# Fitting a Minibinder to a Strand Edge of RimP

The exposed edge of a β-strand poses two chemical problems. Its backbone offers hydrogen bonds only to a partner in proper register, and that partner's side chains must also suit the nonpolar and charged surfaces on either side. Here an 80-residue minibinder is modelled against such an edge in the ribosome maturation factor RimP of Streptococcus pneumoniae serotype 4.

Target sequence: MDAIATIVELVREVVEPVIEAPFELVDIEYGKIGSDMILSIFVDKPEGITLNDTADLTEIISPVLDTIKPDPFPEQYFLEITSPGLERPLKTKDAVAGAVGKYIHVGLYQAIDKQKVFEGTLLAFEEDELTMEYMDKTRKKTVQIPYSLVSKARLAVKL

Starting binder: SNERVLAFTLALKNPKTGRPLASVRFPVDEDGNVRLEVEYEGRRGMREALEVLRFAIRRNPEYAEEFREAIRVVERALAQ

Computed backbone of the complex, before any changes:
């Protein structure tokens, strides 16, 4: 188990028990972007995170990170407590399956119907195949996309 | 009506210096309105806030103007 995976599991062990309904711990990421070391804790609730929620979550989460002994963090880091919100990446098959019913953005290695990008509602994910409903001008259309063609996927906002 | 808000809280964690003395929150509602809140304790907290705000620009460049304005405010306060 690499050092990053170990830190994420230690963080999950102390954070998950303190995240109570209506909040859901969605994901934990730890890593370097440029010169910045970042711990990202993604939290959501059914009706959406409010400004007061971010303050409440910070007061709950930040102290429990200090309870991990010995200190697992090799250096200082930026703590980011955020909602997965509008643009959360869907990096695994399980993440894609969990996004059924949601509005998503999918980029492809190869075009389907002359499009390399589809943005719309994920209707189903069955047998490694995405079924998406999207708008072509004023018409609703459906596309089937093999997961093997997906170069990136993320949640999106319908505008 | 109850508008959904994207919520971000950023802080700098350094085990050698103790608990964070600054935090930055910048919720973005469904209409794209940003309400930036910066909190800090003392002059060390002001310096931490600047580090967090500069990180916020690197992390969220689409809101850089809001973060730069906050940086200017904190820098003026720190200079006094």
């Amino acid at each position: 188990m690499d050092a990053i995976a170990t830190i994420v599991e230690l963080v999950r062990e102390v954070v998950e028990p303190v995240i109570e309904a209506p909040f859901e711990l969605v994901d934990i990421e730890y890593g370097k972007i440029g010169s910045d070391m970042i711990l990202s804790i993604f939290v959501d609730k059914p009706e959406g995170i409010t400004l007061n929620d971010t303050a409440d979550l910070t007061e709950i989460i930040s102290p429990v990170l200090d309870t991990i002994k010995p200190d697992p963090f090799p250096e200082q880091y930026f703590l980011e407590i955020t909602s997965p919100g509008l643009e959360r990446p869907l990096k695994t098959k399980d993440a894609v399956a969990g996004a059924v019913g949601k509005y998503i953005h999918v980029g492809l290695y190869q075009a389907i119907d002359k499009q390399k990008v589809f943005e719309g509602t994920l209707l189903a994910f069955e047998e490694d195949e995405l079924t998406m409903e999207y708008m072509d001008k004023t018409r609703k259309k459906t596309v089937q996309i093999p997961y093997s063609l997906v170069s990136k996927a993320r949640l999106a906002v319908k505008l | 009506s109850n508008e959904r808000v994207l919520a971000f809280t950023l802080a700098l964690k350094n085990p050698k210096t103790g608990r964070p003395l600054a935090s930055v929150r910048f919720p973005v509602d469904e209409d794209g309105n940003v309400r930036l809140e910066v909190e800090y304790e003392g002059r060390r907290g002001m310096r931490e806030a600047l580090e967090v705000l500069r990180f916020a620009i690197r992390r969220n460049p689409e809101y850089a103007e809001e973060f730069r304005e906050a940086i200017r405010v904190v820098e003026r306060a720190l200079a006094q």

All structures and binding outcomes here are computed predictions, untested by experiment. Each step modifies the incumbent, the best design so far, and is compared with it. Substituted residues always belong to the binder.

## Step 1. Positions 6 and 7

The first strand takes two substitutions, leucine 6 to phenylalanine and alanine 7 to tyrosine. Leu6 rests against target Gly85 and Leu86, while the Ala7 backbone hydrogen-bonds to Thr82 and Ser83.

Predicted binding is essentially unchanged, and the starting design stays. Phe6 meets target Glu87 and Arg154, and Tyr7 reaches Leu51 and Thr54, but the lost Ser83 pairing may offset these additions.

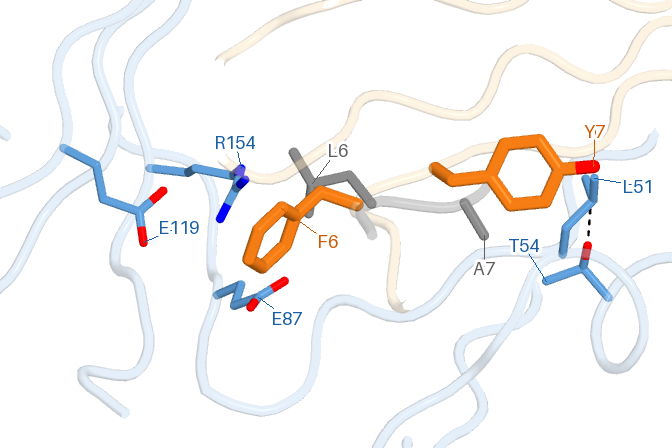
Alanine 7 to tyrosine and leucine 6 to phenylalanine near target Leu51, Thr54, Glu87 and Arg154, with old side chains gray (overlaid on the new pose), new ones orange and target residues blue. The close-ups each come from a single predicted structure, whose polar contacts are dashed; the text follows the consensus of the predictions, so the two can differ.

## Step 2. Positions 8, 26 and 35

This step changes phenylalanine 8 to leucine, phenylalanine 26 to leucine and arginine 35 to glutamate, on three different strands. Phe8 contacts target Thr82, Phe26 has no consistent partner, and Arg35 grazes Leu51.

The set is computed to be neutral and is dropped. Leu8 keeps the Thr82 contact, suggesting that a ring is unnecessary there; the other two make no lasting target contact.

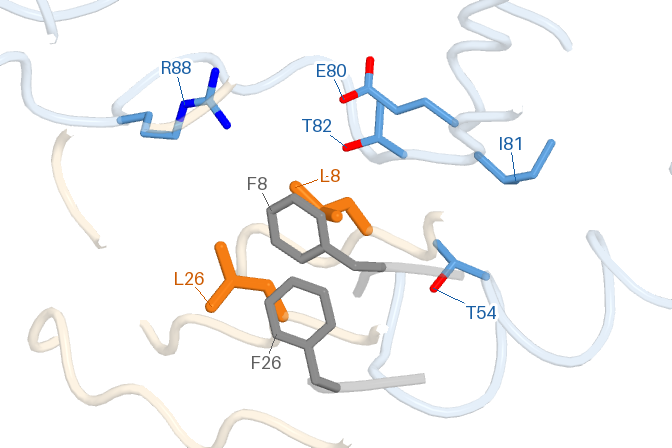
Phenylalanines 8 and 26 to leucine, with target Glu80, Ile81 and Thr82.

## Step 3. Positions 9 and 58

Threonine 9 to isoleucine accompanies arginine 58 to glutamine. Thr9, midway along the first strand, touches target Thr58 and pairs with the Ile81 backbone. Arg58, on the first helix, forms a salt bridge with target Asp36.

Predicted affinity is far lower, and both are rejected. No reliable bound arrangement emerges, so contacts cannot show whether the missing hydroxyl or the missing charge matters more.

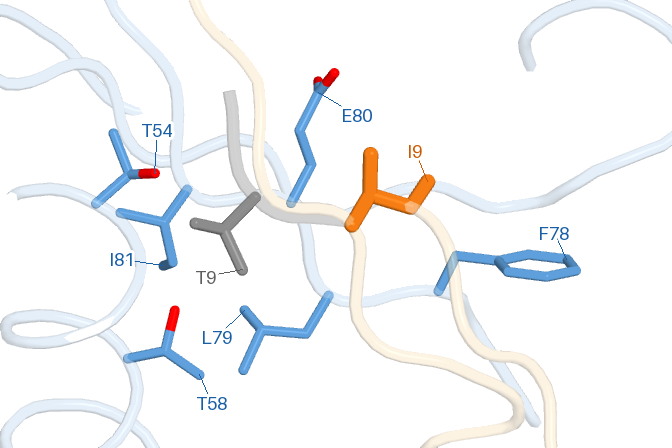
Threonine 9 to isoleucine, with target Thr54, Thr58 and Ile81.

## Step 4. Positions 9 and 13

Next come threonine 9 to asparagine and lysine 13 to asparagine. Thr9 lies against target Thr58. Lys13, at the strand's end, hydrogen-bonds to target Ser62, forms a salt bridge with Asp66 and lies along Tyr77 and Leu79.

The pair is expected to hurt severely and is discarded. The binder cannot be placed with confidence, although asparagine plainly lacks lysine's reach and charge.

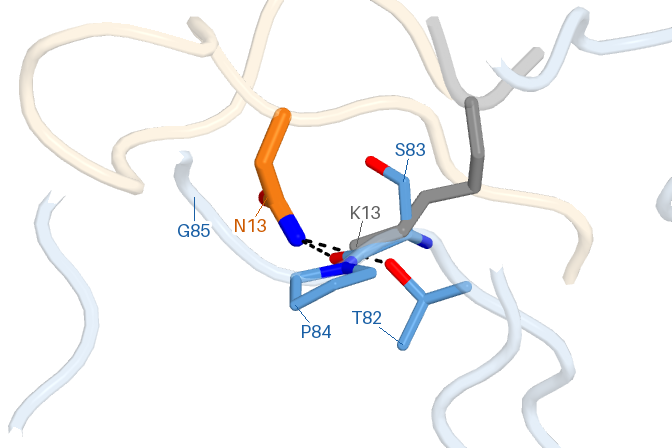
Lysine 13 to asparagine, with the old binder overlaid on the new pose beside target Thr82 to Gly85.

## Step 5. Positions 13 and 37

Lysine 13 to isoleucine is paired with glutamate 37 to tryptophan. Lys13 engages target Ser62 and Asp66; Glu37, on the third strand, only brushes Leu51.

Predicted binding is reduced, so the incumbent stands. Ile13 retains contact with target Tyr77 and Leu79, and Trp37 leans on Leu51. The likely cost is the loss of lysine's polar bonds, which a hydrocarbon cannot make.

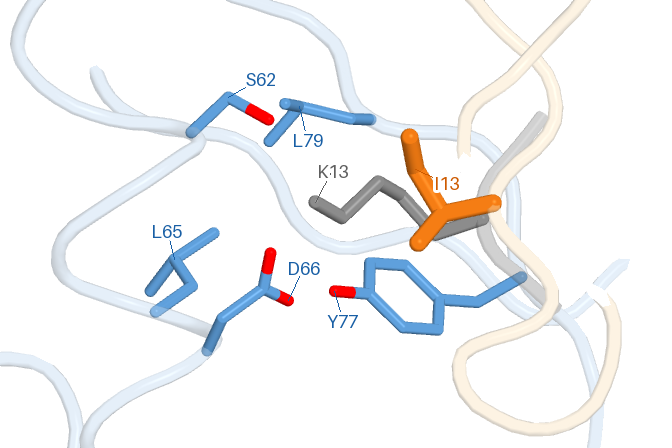
Lysine 13 to isoleucine, with target Ser62, Asp66, Tyr77 and Leu79.

## Step 6. Positions 9 and 12

The substitutions are threonine 9 to aspartate and leucine 12 to lysine. Thr9 pairs with target Ile81, and Leu12 covers Gln76 and Phe78.

Predicted affinity is probably lower, and neither is kept. The binder shifts: Asp9 now pairs with target Leu79 and hydrogen-bonds to Ser62, while Lys12 holds Gln76 but loses Phe78. Contacts with target Glu80 and Thr82 also disappear, suggesting a slipped strand register.

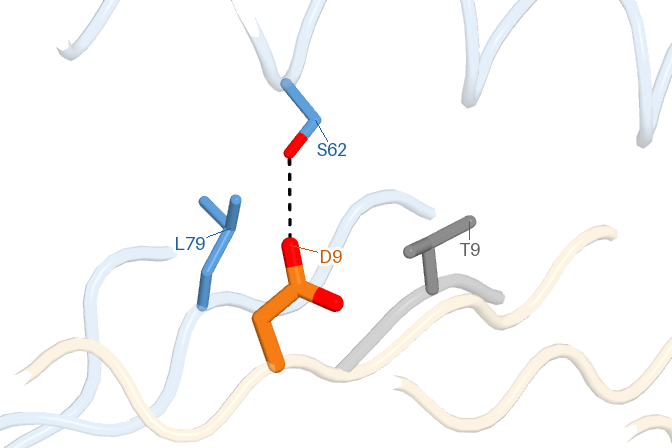
Threonine 9 to aspartate near target Ser62 and Leu79, with the old binder overlaid on the new pose.

## Step 7. Positions 37 and 59

Glutamate 37 to valine comes with arginine 59 to asparagine. Glu37 skims target Leu51, whereas Arg59 extends from the helix to touch Ile38 and form a salt bridge with Glu80.

The combination is predicted to diminish binding and is set aside. Val37 has no stable target contact, and the short, neutral Asn59 scarcely reaches RimP. The lost salt bridge is a plausible cause.

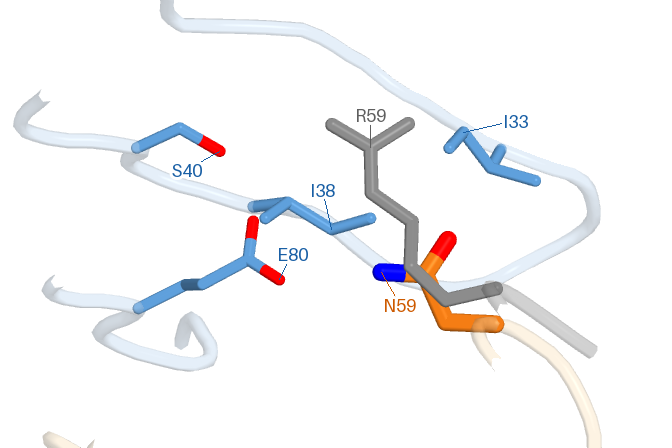
Arginine 59 to asparagine, with target Ile33, Ile38 and Glu80.

## Step 8. Positions 5, 9 and 26

This variant combines valine 5 to aspartate, threonine 9 to aspartate and phenylalanine 26 to leucine. Val5 grazes target Ile49, Thr9 meets Thr58 and Ile81, and Phe26 lacks a steady partner.

Predicted binding is about the same, leaving the incumbent in place. Asp9 stays in register this time, and Asp5 bonds to target Ser83 through both backbone and side chain. Aspartate at position 9 thus appears tolerable in some settings.

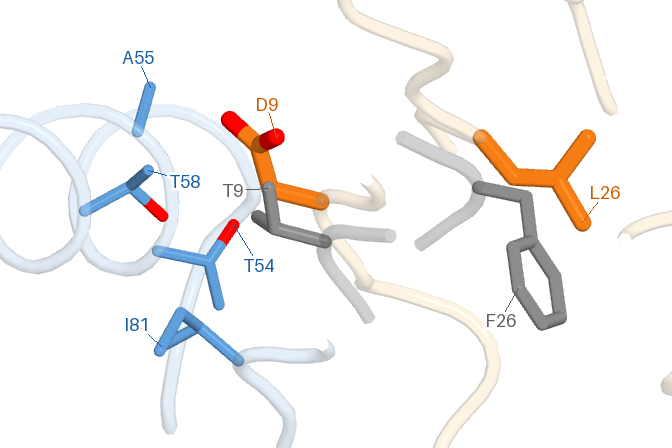
Threonine 9 to aspartate and phenylalanine 26 to leucine, with target Thr54, Thr58 and Ile81.

## Step 9. Positions 7 and 8

Alanine 7 to tyrosine returns, now with phenylalanine 8 to isoleucine. Ala7 makes backbone bonds to target Thr82 and Ser83, and Phe8 rests on Thr82.

Predicted affinity is higher, and this variant becomes the incumbent. Tyr7 contacts target Ile49 and Thr54 and hydrogen-bonds to the Ile49 backbone, while Ile8 makes only glancing contacts. Unlike in step 1, the Ser83 pairing survives, which may explain the difference.

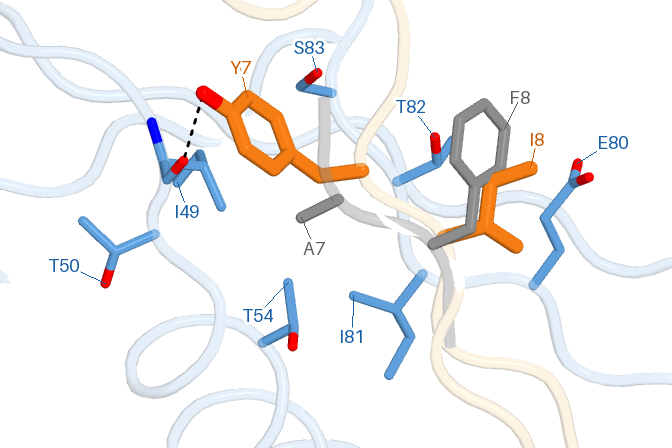
Alanine 7 to tyrosine and phenylalanine 8 to isoleucine, with target Ile49, Thr54, Thr82 and Ser83.

## Step 10. Positions 7 and 11

Tyrosine 7 to alanine is combined with alanine 11 to leucine. Tyr7 lies against target Ile49, Thr54 and Ser83; Ala11 pairs with the Leu79 backbone.

Computed affinity hardly moves, so the incumbent keeps Tyr7. Ala7 preserves the strand pairing, and Leu11 adds contact with target Thr58 and Leu79. Either the substitutions offset each other or neither matters much.

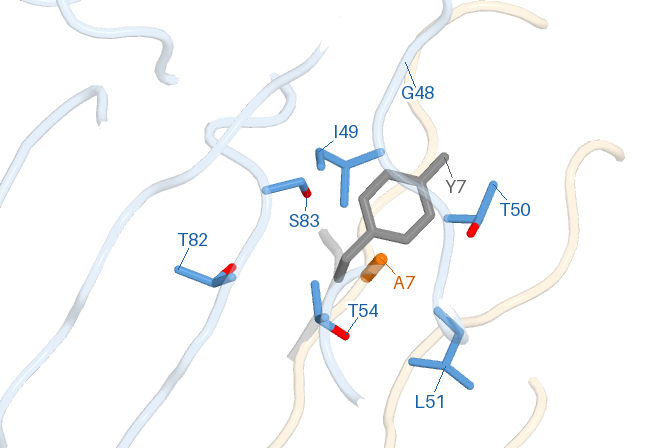
Tyrosine 7 to alanine, with target Ile49, Thr50, Leu51 and Ser83.

## Step 11. Positions 8 and 27

Here the substitutions are isoleucine 8 to leucine and proline 27 to alanine. Ile8 lightly touches target Glu80 through Thr82, and Pro27, on the second strand, contacts Leu51.

The pair is computed to be favorable and is carried forward. Leu8 settles against target Thr82, Ala27 keeps the Leu51 contact, and binder Thr9 gains a hydrogen bond to target Thr54. Leucine may fit better, or removing proline may relax the sheet.

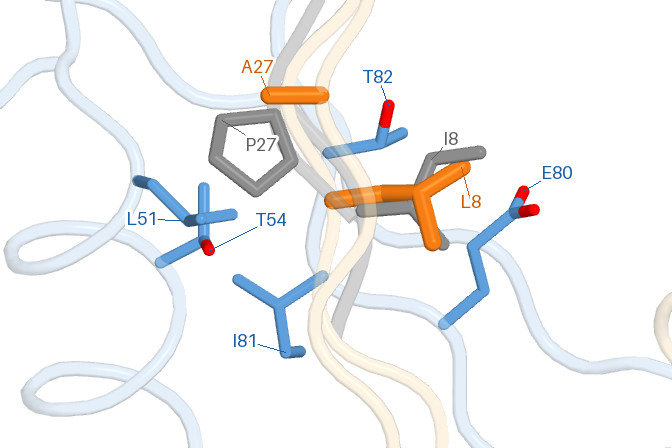
Isoleucine 8 to leucine and proline 27 to alanine, with target Leu51, Thr54 and Thr82.

## Step 12. Positions 7, 26 and 52

Tyrosine 7 to alanine now joins phenylalanine 26 to leucine and valine 52 to isoleucine. Tyr7 covers target Ile49 through Leu51, Phe26 brushes Leu51, and Val52, on the helix, just reaches Phe78.

Predicted binding is improved, and all three enter the incumbent. Ala7 retains the backbone bonds, and Leu26 remains peripheral. Ile52 sits against target Phe78, and binder Glu51 gains a hydrogen bond to target Gln76. Isoleucine's extra carbon may fill a gap, though its effect is not isolated.

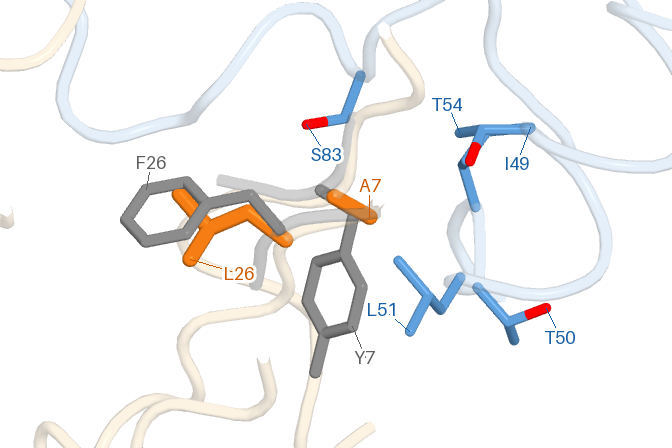
Tyrosine 7 to alanine and phenylalanine 26 to leucine, with target Ile49, Leu51 and Ser83.

## Step 13. Positions 5, 9 and 59

This step changes valine 5 to threonine, threonine 9 to isoleucine and arginine 59 to tyrosine. Val5 touches target Glu87, Thr9 hydrogen-bonds to Thr54 and the Ala55 backbone, and Arg59 pairs its charge with Glu80.

Predicted binding is sharply reduced, and the variant is rejected. Thr5 makes a backbone bond to target Glu87, and Tyr59 hydrogen-bonds to Ser40 and Glu80 but supplies no salt bridge. Ile9 stays in register without threonine's side-chain bonds. Its presence in step 3 as well suggests, without proving, that this position needs polarity.

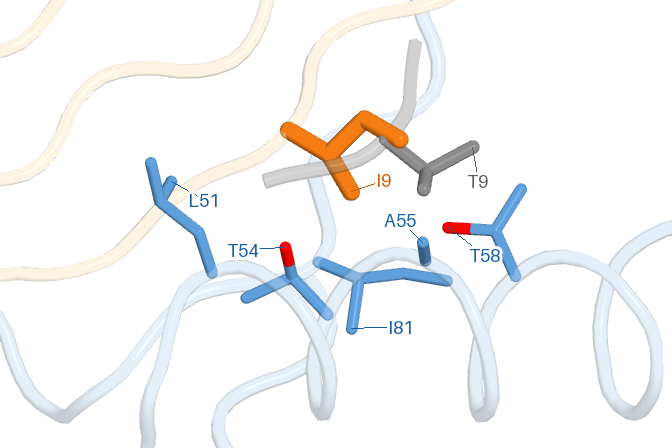
Threonine 9 to isoleucine, with target Thr54, Ala55, Thr58 and Ile81.

## Step 14. Positions 35 and 60

Arginine 35 to glutamate is tried with asparagine 60 to tyrosine. Arg35 has marginal contact with target Leu51, as does Asn60, just past the helix, with target Glu80.

Predicted affinity stays roughly level, and neither is adopted. Tyr60 hydrogen-bonds to Glu80 and Glu35 meets Leu51, but binder Arg25 and Glu37 lose their Leu51 contacts, perhaps cancelling any gain.

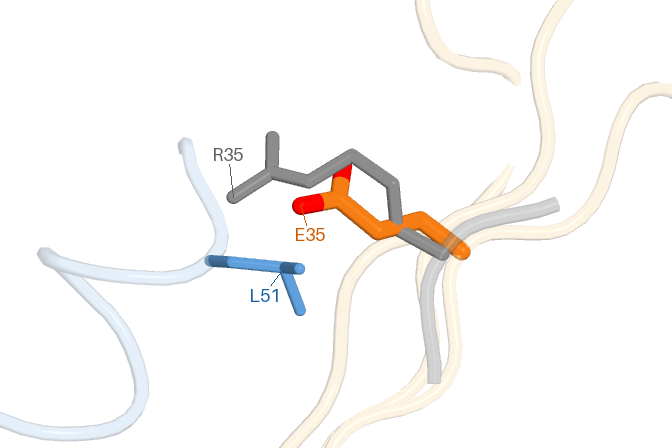
Arginine 35 to glutamate, with target Leu51.

## Step 15. Positions 13 and 25

Lysine 13 to leucine accompanies arginine 25 to isoleucine. Lys13 bonds to target Ser62 and Asp66, while Arg25, on the second strand, spans Leu51 and Ala55.

The pair is computed to be unfavorable, and the incumbent holds. Ile25 keeps only Leu51. Leu13 still lies along target Tyr77 and Leu79 but forfeits lysine's polar bonds, the same likely cost as in step 5.

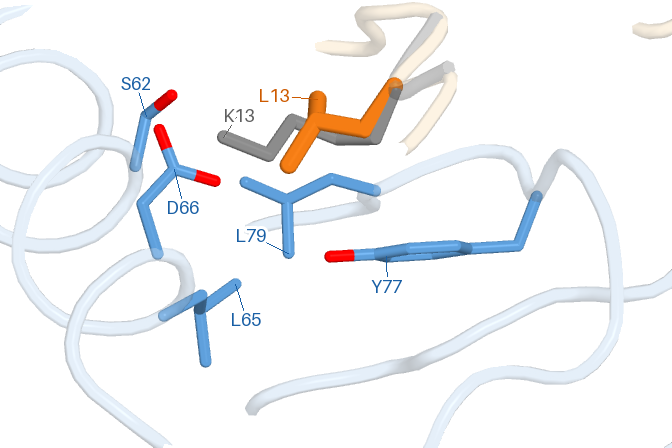
Lysine 13 to leucine, with target Ser62, Asp66, Tyr77 and Leu79.

## Step 16. Positions 4 and 60

Two loop residues change, arginine 4 to leucine and asparagine 60 to tyrosine. Arg4 has no persistent target contact, and Asn60 grazes target Glu80.

Together they are expected to help slightly, and both are kept. Leu4 brushes target Ile49 through Leu51, and Tyr60 again hydrogen-bonds to Glu80. That bond may contribute, but it also appears in step 14, so the contacts do not fully explain the gain.

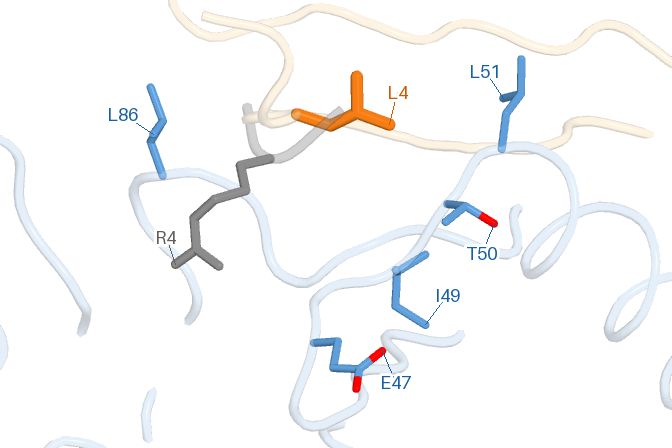
Arginine 4 to leucine, with target Ile49, Thr50 and Leu51.

## What RimP wants from a binder

The step 16 design is the best overall, with a confidently modelled interface and far higher predicted affinity than the start. It differs by Leu4, Leu8, Leu26, Ala27, Ile52 and Tyr60.

Final binder: SNELVLALTLALKNPKTGRPLASVRLAVDEDGNVRLEVEYEGRRGMREALEILRFAIRRYPEYAEEFREAIRVVERALAQ

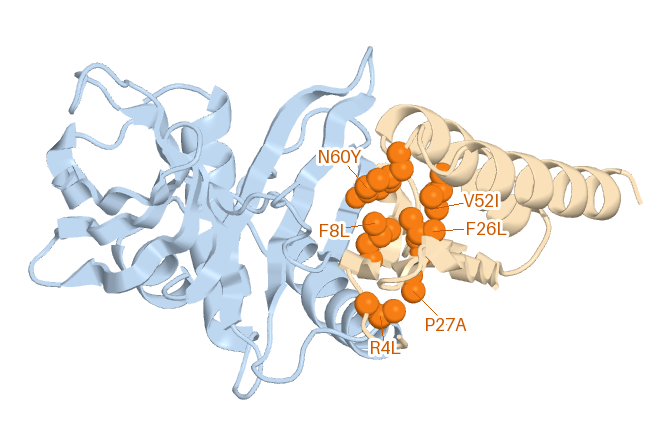
The final complex, with RimP pale blue, the binder pale orange and side chains that differ from the start as orange spheres.

The predictions favor a binder strand whose positions 7, 9, 11 and 13 pair with target Ser83, Ile81, Leu79 and Tyr77. Alanine suffices at 7 and 11, while leucine suits 8 and 12. Position 9 is best served by a small polar side chain such as threonine, and 13 by lysine, which reaches target Ser62 and Asp66.

Around this strand, the favored design places nonpolar Ile52 and Phe55 against target Phe78, and Arg25 and Ala27 against target Leu51. Binder Arg58 and Arg59 complement target Asp36 and Glu80, with Tyr60 adding a hydrogen bond.

Because substitutions come in groups, these individual preferences remain inferences. With that caution, the predictions argue against isoleucine or asparagine at 9, against removing the positive charge at 13, 58 or 59, and against changes that pull the strand out of register.